Scientist: The target is a carboxymuconolactone decarboxylase-like domain-containing protein: MHSERFITGQKMLQQVDGKGGDAVIESLQDIAPDFARYLIEFPFGDIYSRPGLDLRSREIATVAALTALGNATPQLKVHIAAARHVGLTQEEIIEVIMQMAVYAGFPAALNGLFAAKEVFATR

The starting binder is a nanobody, numbered sequentially along its chain: QVQLQESGGGLVQPGGSLRLSCAASGDTSGVDLWGWYRQAPGHQRELVAVKTAGPVTDYTESVKGRFTISRDNARKMVYLQMNSLKPEDTAVYYCNALEFRPPDSDEPDIHYWGQGTQVTVSS

The two are predicted to dock like this:
């Protein structure tokens, strides 16, 4: 049922991003309200809510994937902040991003490190 | 402590409209989701519409496009605008406020309920 996925997703979103962490989703209400709902229901309601991996590990994987992708810097910044929220230290986040130089090359890793630097500066 | 009081139910012909109101009192600052549920005779209570503290909403499929949930934060009011009503919408409608517990808490999430308001759609 759509509503149960939505409630589960909203709860998970708060656990990952904090109480103010849905501002990006809220900004989509004027142009893509259905997509904002999908972003709550599927990533958070269906995937992140699965019990097989804890939130710390999920954010490590997400930061790694977005760094390696190389073209999703706004979303990488969101998930660097989320990684801190779920308990990763700045040092751990830097290690995850540096490791991506091995698999995605230095340009992607450097862009990721600059994104992390920006997030860490905003507190 | 959140207290909820519904109003606006009644008897209406198919195709008609009703607007339900829910007055909230007490400390609402912790409420994460506002919602409307309904219960028809012989059925379980089902979620009809849900809204975050921000603008994101979701609806059960049978009411999508016909019902709209909205909120007036200044007046602590939640509304359900019900258009194009059908006999299958006949039910007691309940206002709900949901407060999530922290992720490391053993306590269940908190639901606050109103007393309900009857909506009857008959030809």
């Amino acid at each position: 049922m759509h509503s149960e996925r939505f409630i589960t997703g909203q709860k998970m979103l708060q656990q990952v991003d904090g109480k103010g962490g849905d501002a990006v989703i809220e900004s989509l209400q004027d142009i893509a309200p259905d997509f904002a709902r999908y972003l709550i229901e599927f990533p958070f309601g269906d995937i992140y809510s699965r019990p097989g991996l804890d939130l710390r590990s999920r954010e490590i994987a997400t930061v790694a994937a977005l760094t390696a992708l190389g073209n999703a810097t706004p979303q990488l910044k969101v998930h660097i902040a989320a990684a801190r929220h779920v308990g990763l230290t700045q040092e751990e986040i830097i290690e995850v991003i540096m490791q991506m130089a091995v698999y995605a090359g230095f340009p992607a890793a450097l862009n990721g490190l600059f994104a992390a630097k920006e997030v860490f500066a905003t507190r | 402590q959140v207290q909820l009081q519904e109003s606006g139910g009644g008897l209406v012909q198919p195709g008609g409209s009703l607007r339900l109101s829910c007055a909230a009192s007490g400390d609402t600052s912790g409420v994460d989701l506002w919602g409307w549920y309904r219960q028809a005779p012989g059925h379980q209570r089902e979620l009809v519409a849900v809204k975050t503290a921000g603008p994101v909403t979701d609806y059960t499929e049978s009411v999508k496009g016909r019902f709209t949930i909205s909120r007036d934060n200044a007046r602590k009011m939640v509304y359900l605008q019900m258009n194009s009503l059908k006999p299958e919408d006949t039910a007691v409608y309940y206002c709900n406020a949901l407060e999530f517990r922290p992720p490391d808490s053993d306590e269940p999430d908190i639901h606050y309920w109103g007393q309900g308001t009857q909506v009857t759609v008959s030809s």

How does it sit?

Colleague: Against a mostly helical surface. In CDR1, Asp32 hydrogen-bonds to target Gln14 and forms a salt bridge with Lys19, while Leu33 rests on Ile7 and Gln10. In CDR2, Val50, Thr52, Val56 and Asp58 surround target Phe6, and Asp58 also pairs with Arg37. In CDR3, Phe100 lies across target Gln10, Lys11 and Gln14, Pro103 meets Gln15, and Asp109 pairs with Lys11. All structures and binding changes here are computed, not measured. Each mutant is compared with the template, the best design so far.

Scientist: What do glutamate in place of Asp32 and arginine in place of Tyr59 do to binding?

Colleague: Predicted binding becomes much weaker, and no reliable pose emerges. Glutamate keeps the charge, but its extra length may spoil the fit to target Gln14 and Lys19. Tyr59 has no steady contact to lose, though its replacement could still matter.

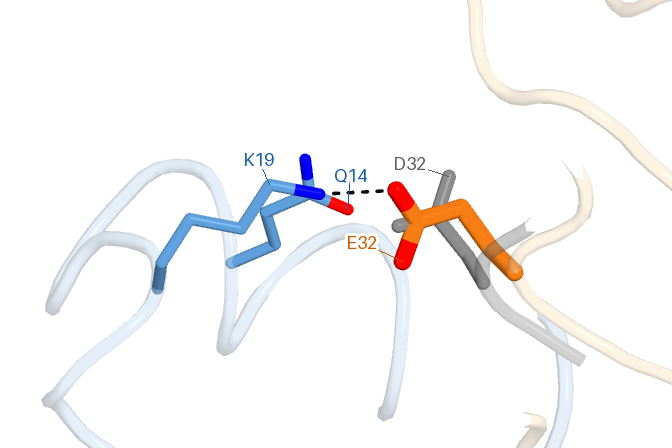
Glutamate in place of Asp32 near Gln14 and Lys19, with the old side chain gray, the new one orange and target residues blue. Only one of the repeated predictions is pictured each time, with dashes for its possible hydrogen bonds; only those that persist from model to model count as bonds in the text.

Scientist: Tighter or looser with valine in place of Thr57 and phenylalanine in place of Tyr59?

Colleague: Neither, really, in the prediction, so the template stays. Valine skims target Phe6 and Arg37 as threonine does, and phenylalanine just reaches His2. Each replacement gives up a hydroxyl while roughly keeping its shape, which these peripheral positions seem to tolerate.

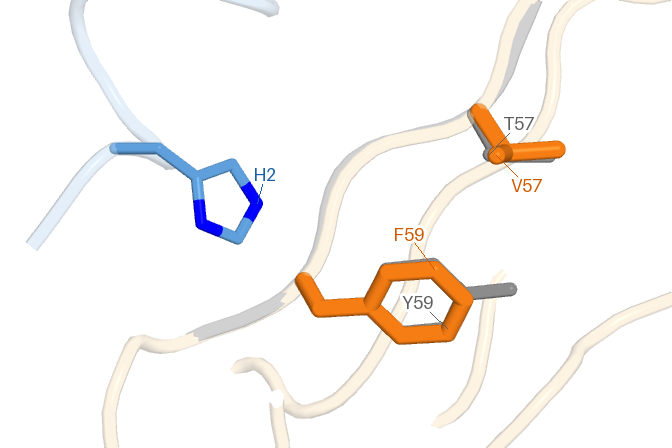
Valine in place of Thr57 and phenylalanine in place of Tyr59, with target His2.

Scientist: Do tryptophan in place of Leu33 and valine in place of Tyr59 improve or worsen binding?

Colleague: They worsen predicted binding sharply, leaving no dependable pose. Leucine fits against target Ile7 and Gln10, where a double ring may be too bulky. Losing the aromatic ring at 59 could also contribute.

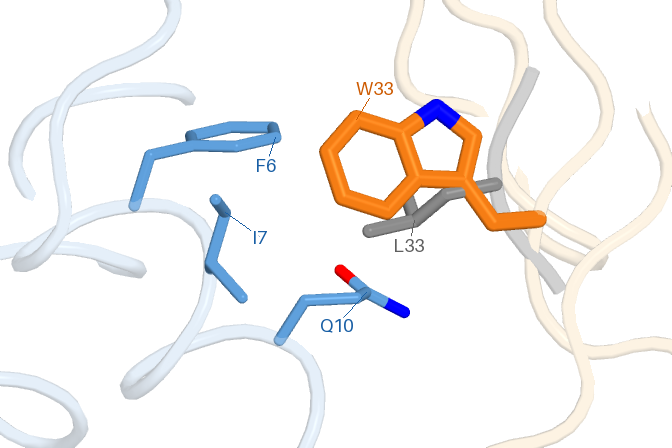
Tryptophan in place of Leu33, with target Phe6, Ile7 and Gln10.

Scientist: Is the mutant with proline in place of Asp32 and histidine in place of Phe100 stronger or weaker?

Colleague: Far weaker, as modelled, with its placement uncertain. Proline cannot supply aspartate's bonds to target Gln14 and Lys19, and histidine offers a smaller, more polar ring to Gln10, Lys11 and Gln14. Either could be responsible.

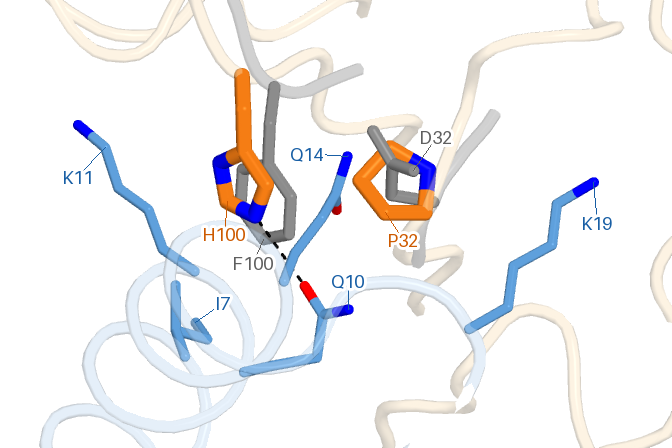
Proline in place of Asp32 and histidine in place of Phe100, with target Gln10, Lys11, Gln14 and Lys19.

Scientist: What follows from glutamate in place of Gly30 and arginine in place of Leu98?

Colleague: Binding is predicted to weaken. Glutamate turns a faint contact with target Lys19 into a salt bridge, while arginine, like leucine, only grazes Ile7. The backbone of binder Arg101 gains a hydrogen bond to target Lys11, but Leu33 loses its packing against Gln10, and Asp109 against Lys11. Those losses may outweigh the new bonds.

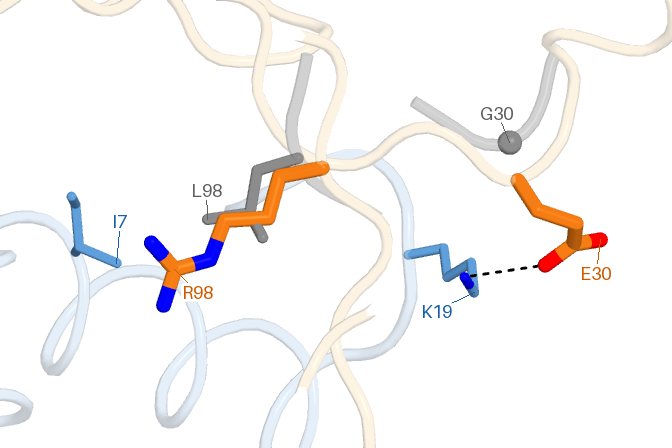
Glutamate in place of Gly30 and arginine in place of Leu98, with target Ile7 and Lys19.

Scientist: Tighter or looser with phenylalanine in place of Leu33 and arginine in place of Gly54?

Colleague: Much looser in the prediction, with no settled pose. Again a ring at 33 may crowd target Ile7 and Gln10. Gly54 lies just within reach of target Glu26, which might attract arginine, but this loop may need glycine's flexibility.

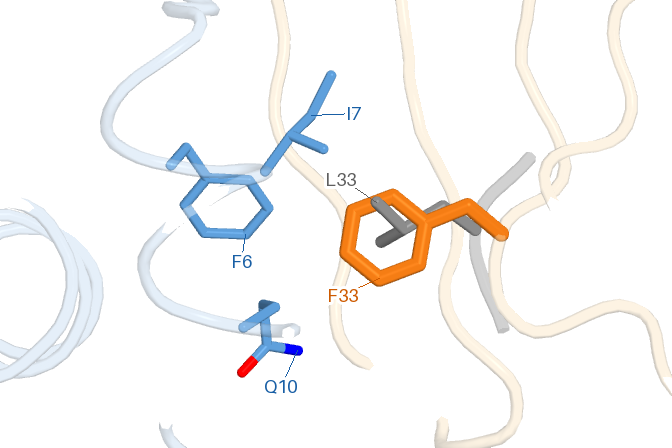
Phenylalanine in place of Leu33, with target Phe6, Ile7 and Gln10.

Scientist: Do aspartate in place of Gly30 and serine in place of Asp58 help or hurt?

Colleague: They improve predicted binding greatly, and this mutant becomes the template. Asp30 only brushes target Lys19, as glycine does. Serine keeps the contacts with target Phe6 and Arg37, giving up the salt bridge but also removing a negative charge near Glu41. Binder Pro55 gains a backbone hydrogen bond to target Gln29, and Val56 reaches Ala36. A small, neutral residue at 58 may let CDR2 settle closer, though neither replacement can be credited alone.

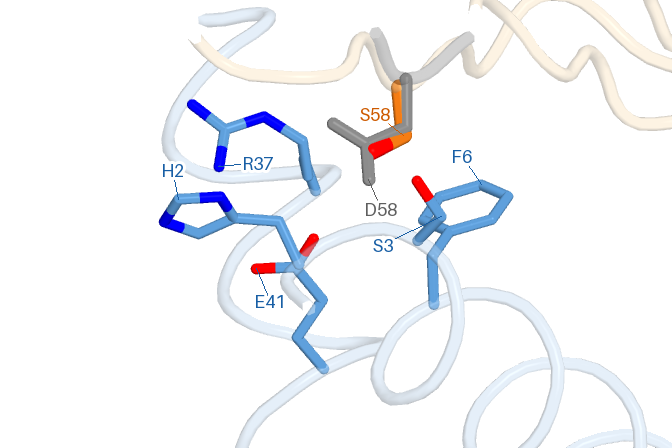
Serine in place of Asp58, with target Phe6, Arg37 and Glu41.

Scientist: Stronger or weaker than that template with lysine in place of Gly54 and serine in place of Phe100?

Colleague: Far weaker, by prediction, and without a trustworthy pose. In this template Phe100 covers target Ile7, Gln10, Lys11 and Gln14, a stretch serine is too small to span. Lysine also puts a long side chain where glycine had none.

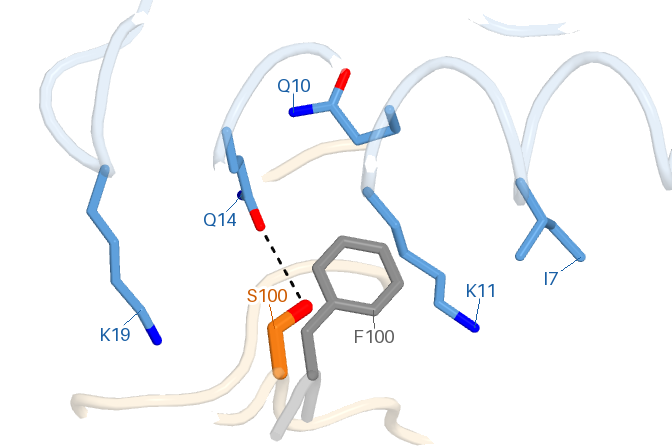
Serine in place of Phe100, with target Ile7, Gln10, Lys11 and Gln14.

Scientist: What happens with lysine in place of Thr57 and aspartate in place of Leu98?

Colleague: Computed binding becomes much weaker. Both positions remain marginal, 57 near target Phe6 and Arg37, and 98 near Ile7. Elsewhere, binder Leu47 gains contact with Ile7, but the hydrogen bonds from Asp32 to target Gln14 and Pro55 to Gln29 disappear, as does Val56's contact with Ala36. The new charges may shift the binder's seating.

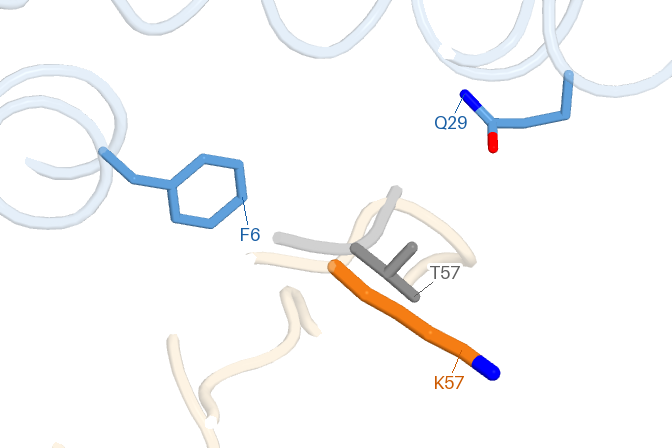
Lysine in place of Thr57, with target Phe6 and Gln29.

Scientist: Tighter or looser with lysine in place of Val50 and asparagine in place of Thr52?

Colleague: Much looser, as predicted, with no convincing pose. Both original residues press against target Phe6, and Thr52 also meets Gln10. A long charged chain and a polar amide probably make poor partners for that ring.

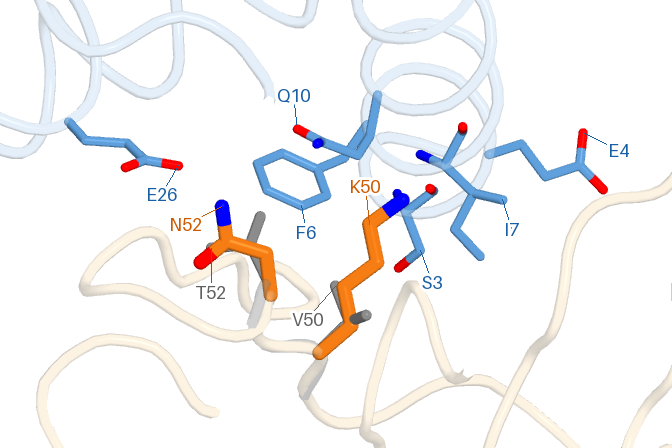
Lysine in place of Val50 and asparagine in place of Thr52, overlaid on the template's pose, with target Phe6, Ile7 and Gln10.

Scientist: Do glutamine in place of Ser58 and leucine in place of Tyr59 improve or worsen things?

Colleague: They worsen predicted binding considerably. Glutamine still contacts target Phe6 and Arg37, while leucine loses tyrosine's slight touch on His2. Binder Pro55 loses its bond to target Gln29, and Val56 its contact with Ala36. Extra length at 58 may push CDR2 outward, or the loop may need the ring at 59.

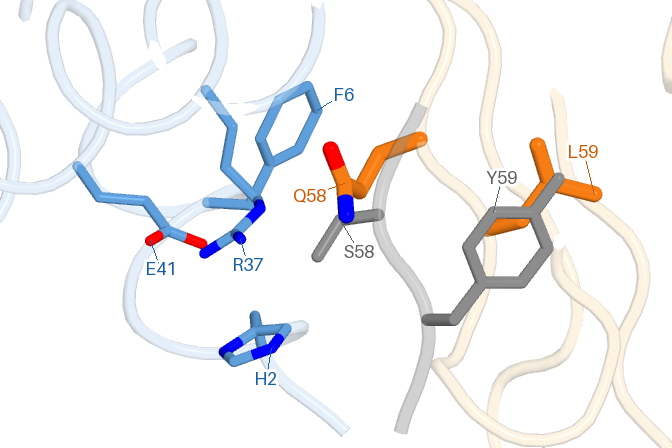
Glutamine in place of Ser58 and leucine in place of Tyr59, with target His2, Phe6, Arg37 and Glu41.

Scientist: Is the mutant with alanine in place of Ser58 and tryptophan in place of Pro103 stronger or weaker?

Colleague: About on par in the prediction, so the template stays. Alanine keeps serine's contacts. Tryptophan retains target Gln15, adds a backbone hydrogen bond to it and reaches Met12, while binder Arg101's backbone bonds to Lys11. However, Pro55's bond to Gln29 and Val56's contact with Ala36 vanish. Gains in CDR3 may offset losses in CDR2.

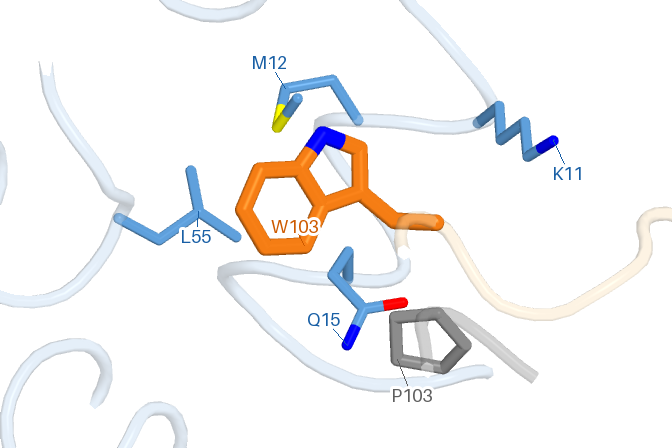
Tryptophan in place of Pro103, with target Lys11, Met12 and Gln15.

Scientist: What is the effect of tyrosine in place of Asp32 and tyrosine in place of Asp109?

Colleague: Predicted binding becomes far weaker, and the pose is unresolved. The aspartates pair with target Lys19 and Lys11 respectively. Bulky, neutral rings can form neither salt bridge, which probably explains it.

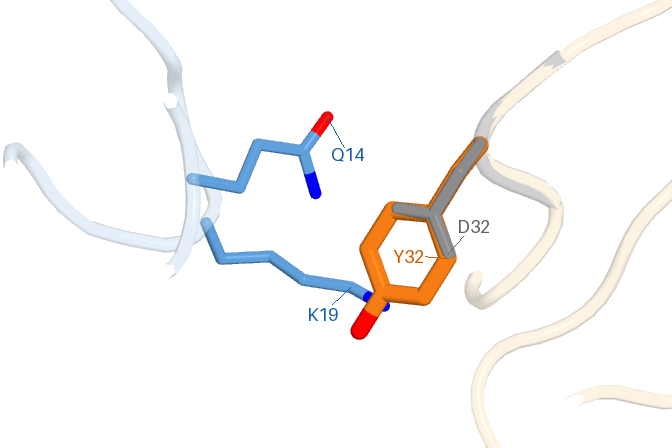
Tyrosine in place of Asp32, overlaid on the template's pose, with target Gln14 and Lys19.

Scientist: Tighter or looser with threonine in place of Asp32 and glutamate in place of Val56?

Colleague: Much looser, as computed. Threonine loses the bonds to target Gln14 and Lys19, only grazing Gln14. Glutamate keeps target Phe6 and Ile40 and trades Ala36 for Ile25, but brings a negative charge into this nonpolar patch, close to Glu26. Binder Pro55's bond to Gln29 goes too. Both replacements look costly.

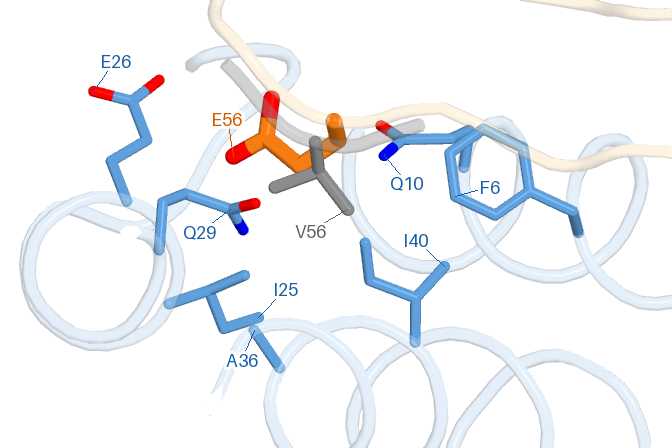
Glutamate in place of Val56, with target Phe6, Ile25, Glu26, Ala36 and Ile40.

Scientist: Do histidine in place of Phe100 and lysine in place of Pro103 help or hurt?

Colleague: They hurt predicted binding badly. Histidine hydrogen-bonds to target Gln10 and keeps Lys11, but loses the packing against Ile7 and Gln14. Lysine merely skims Gln15 and His85, where proline sat snugly against Gln15. Binder Thr52 also loses its packing against Gln10, and Pro55 its bond to Gln29. The new hydrogen bond seems a poor trade for broad contact.

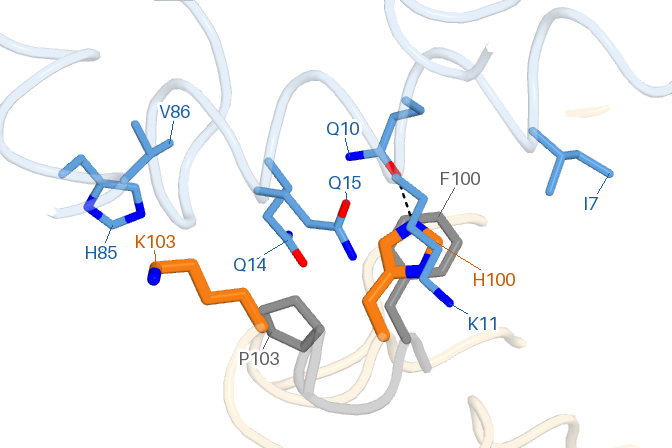
Histidine in place of Phe100 and lysine in place of Pro103, with target Ile7, Gln10, Lys11, Gln14, Gln15 and His85.

Scientist: Stronger or weaker with valine in place of Leu33 and glycine in place of Pro55?

Colleague: Stronger, in the prediction, and this mutant becomes the template. Valine only brushes target Gln10 and leaves Ile7. Glycine gives up proline's packing against Glu26 and Gln29, along with the backbone bond, while binder Val56 gains contact with Gln29. These mostly lost contacts don't explain the improvement. Smaller residues may ease crowding or free the loop.

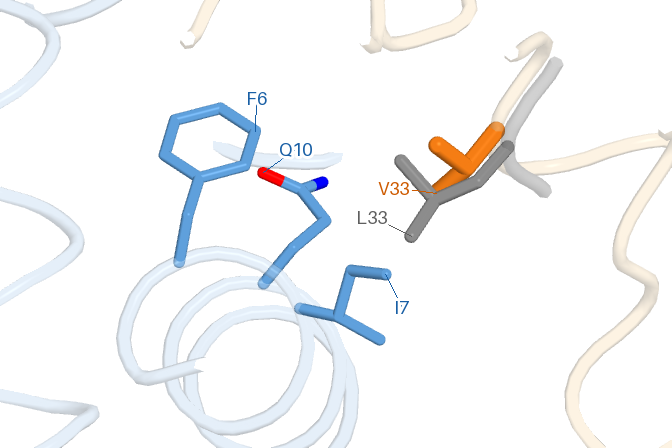
Valine in place of Leu33, with target Phe6, Ile7 and Gln10.

Scientist: What do leucine in place of Val56 and valine in place of Ser58 do to binding?

Colleague: Predicted binding becomes much weaker. Leucine keeps target Phe6, Gln29 and Ile40 but loses Glu26 and Ala36. Valine at 58 still meets Phe6 and Arg37. Farther away, binder Asp30 loses the backbone hydrogen bond to Lys19 that it makes in this template. Added bulk around Phe6 may tilt the binder.

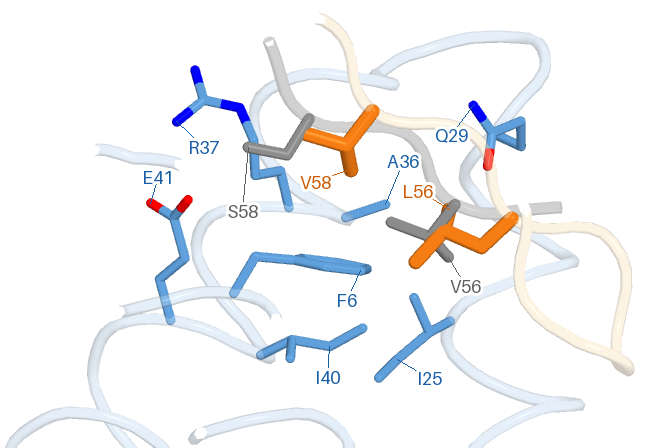
Leucine in place of Val56 and valine in place of Ser58, with target Phe6, Gln29, Ala36, Arg37 and Ile40.

Scientist: Which design comes out best overall?

Colleague: The template carrying Asp30, Val33, Gly55 and Ser58. It is predicted to bind far better than the start, with a confidently modelled interface, although binder Lys64 still lies near the like-charged target Arg37.

Its sequence is: QVQLQESGGGLVQPGGSLRLSCAASGDTSDVDVWGWYRQAPGHQRELVAVKTAGGVTSYTESVKGRFTISRDNARKMVYLQMNSLKPEDTAVYYCNALEFRPPDSDEPDIHYWGQGTQVTVSS

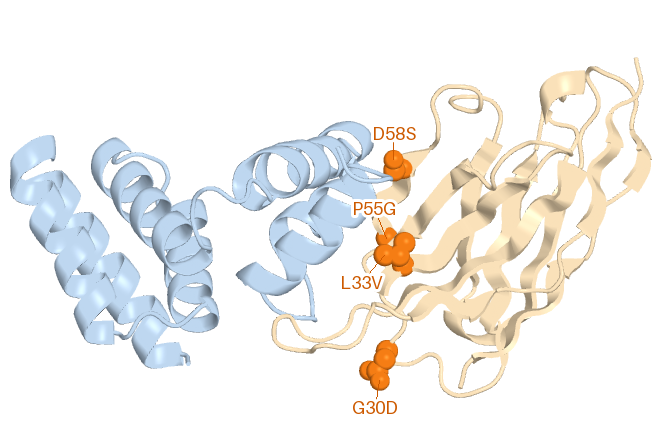
The whole final complex, with the target pale blue, the binder pale orange and side chains that differ from the start as orange spheres.

Scientist: So what does this target want from a binder?

Colleague: The predictions favor compact, uncharged side chains around target Phe6: valine at binder positions 50 and 56, threonine at 52, and serine or perhaps alanine at 58. They favor phenylalanine at 100 across target Ile7, Gln10, Lys11 and Gln14, aspartates at 30 and 32 facing Lys19, and another at 109 facing Lys11. Valine at 33 and glycine at 55 work well together, and proline or possibly tryptophan at 103 covers Gln15.

They disfavor rings at 33, replacing Asp32 or Phe100, long basic side chains at 54, charge at 98, losing the ring at 59, and added bulk or charge around Phe6. Because the replacements come in pairs, each single-position preference remains an inference.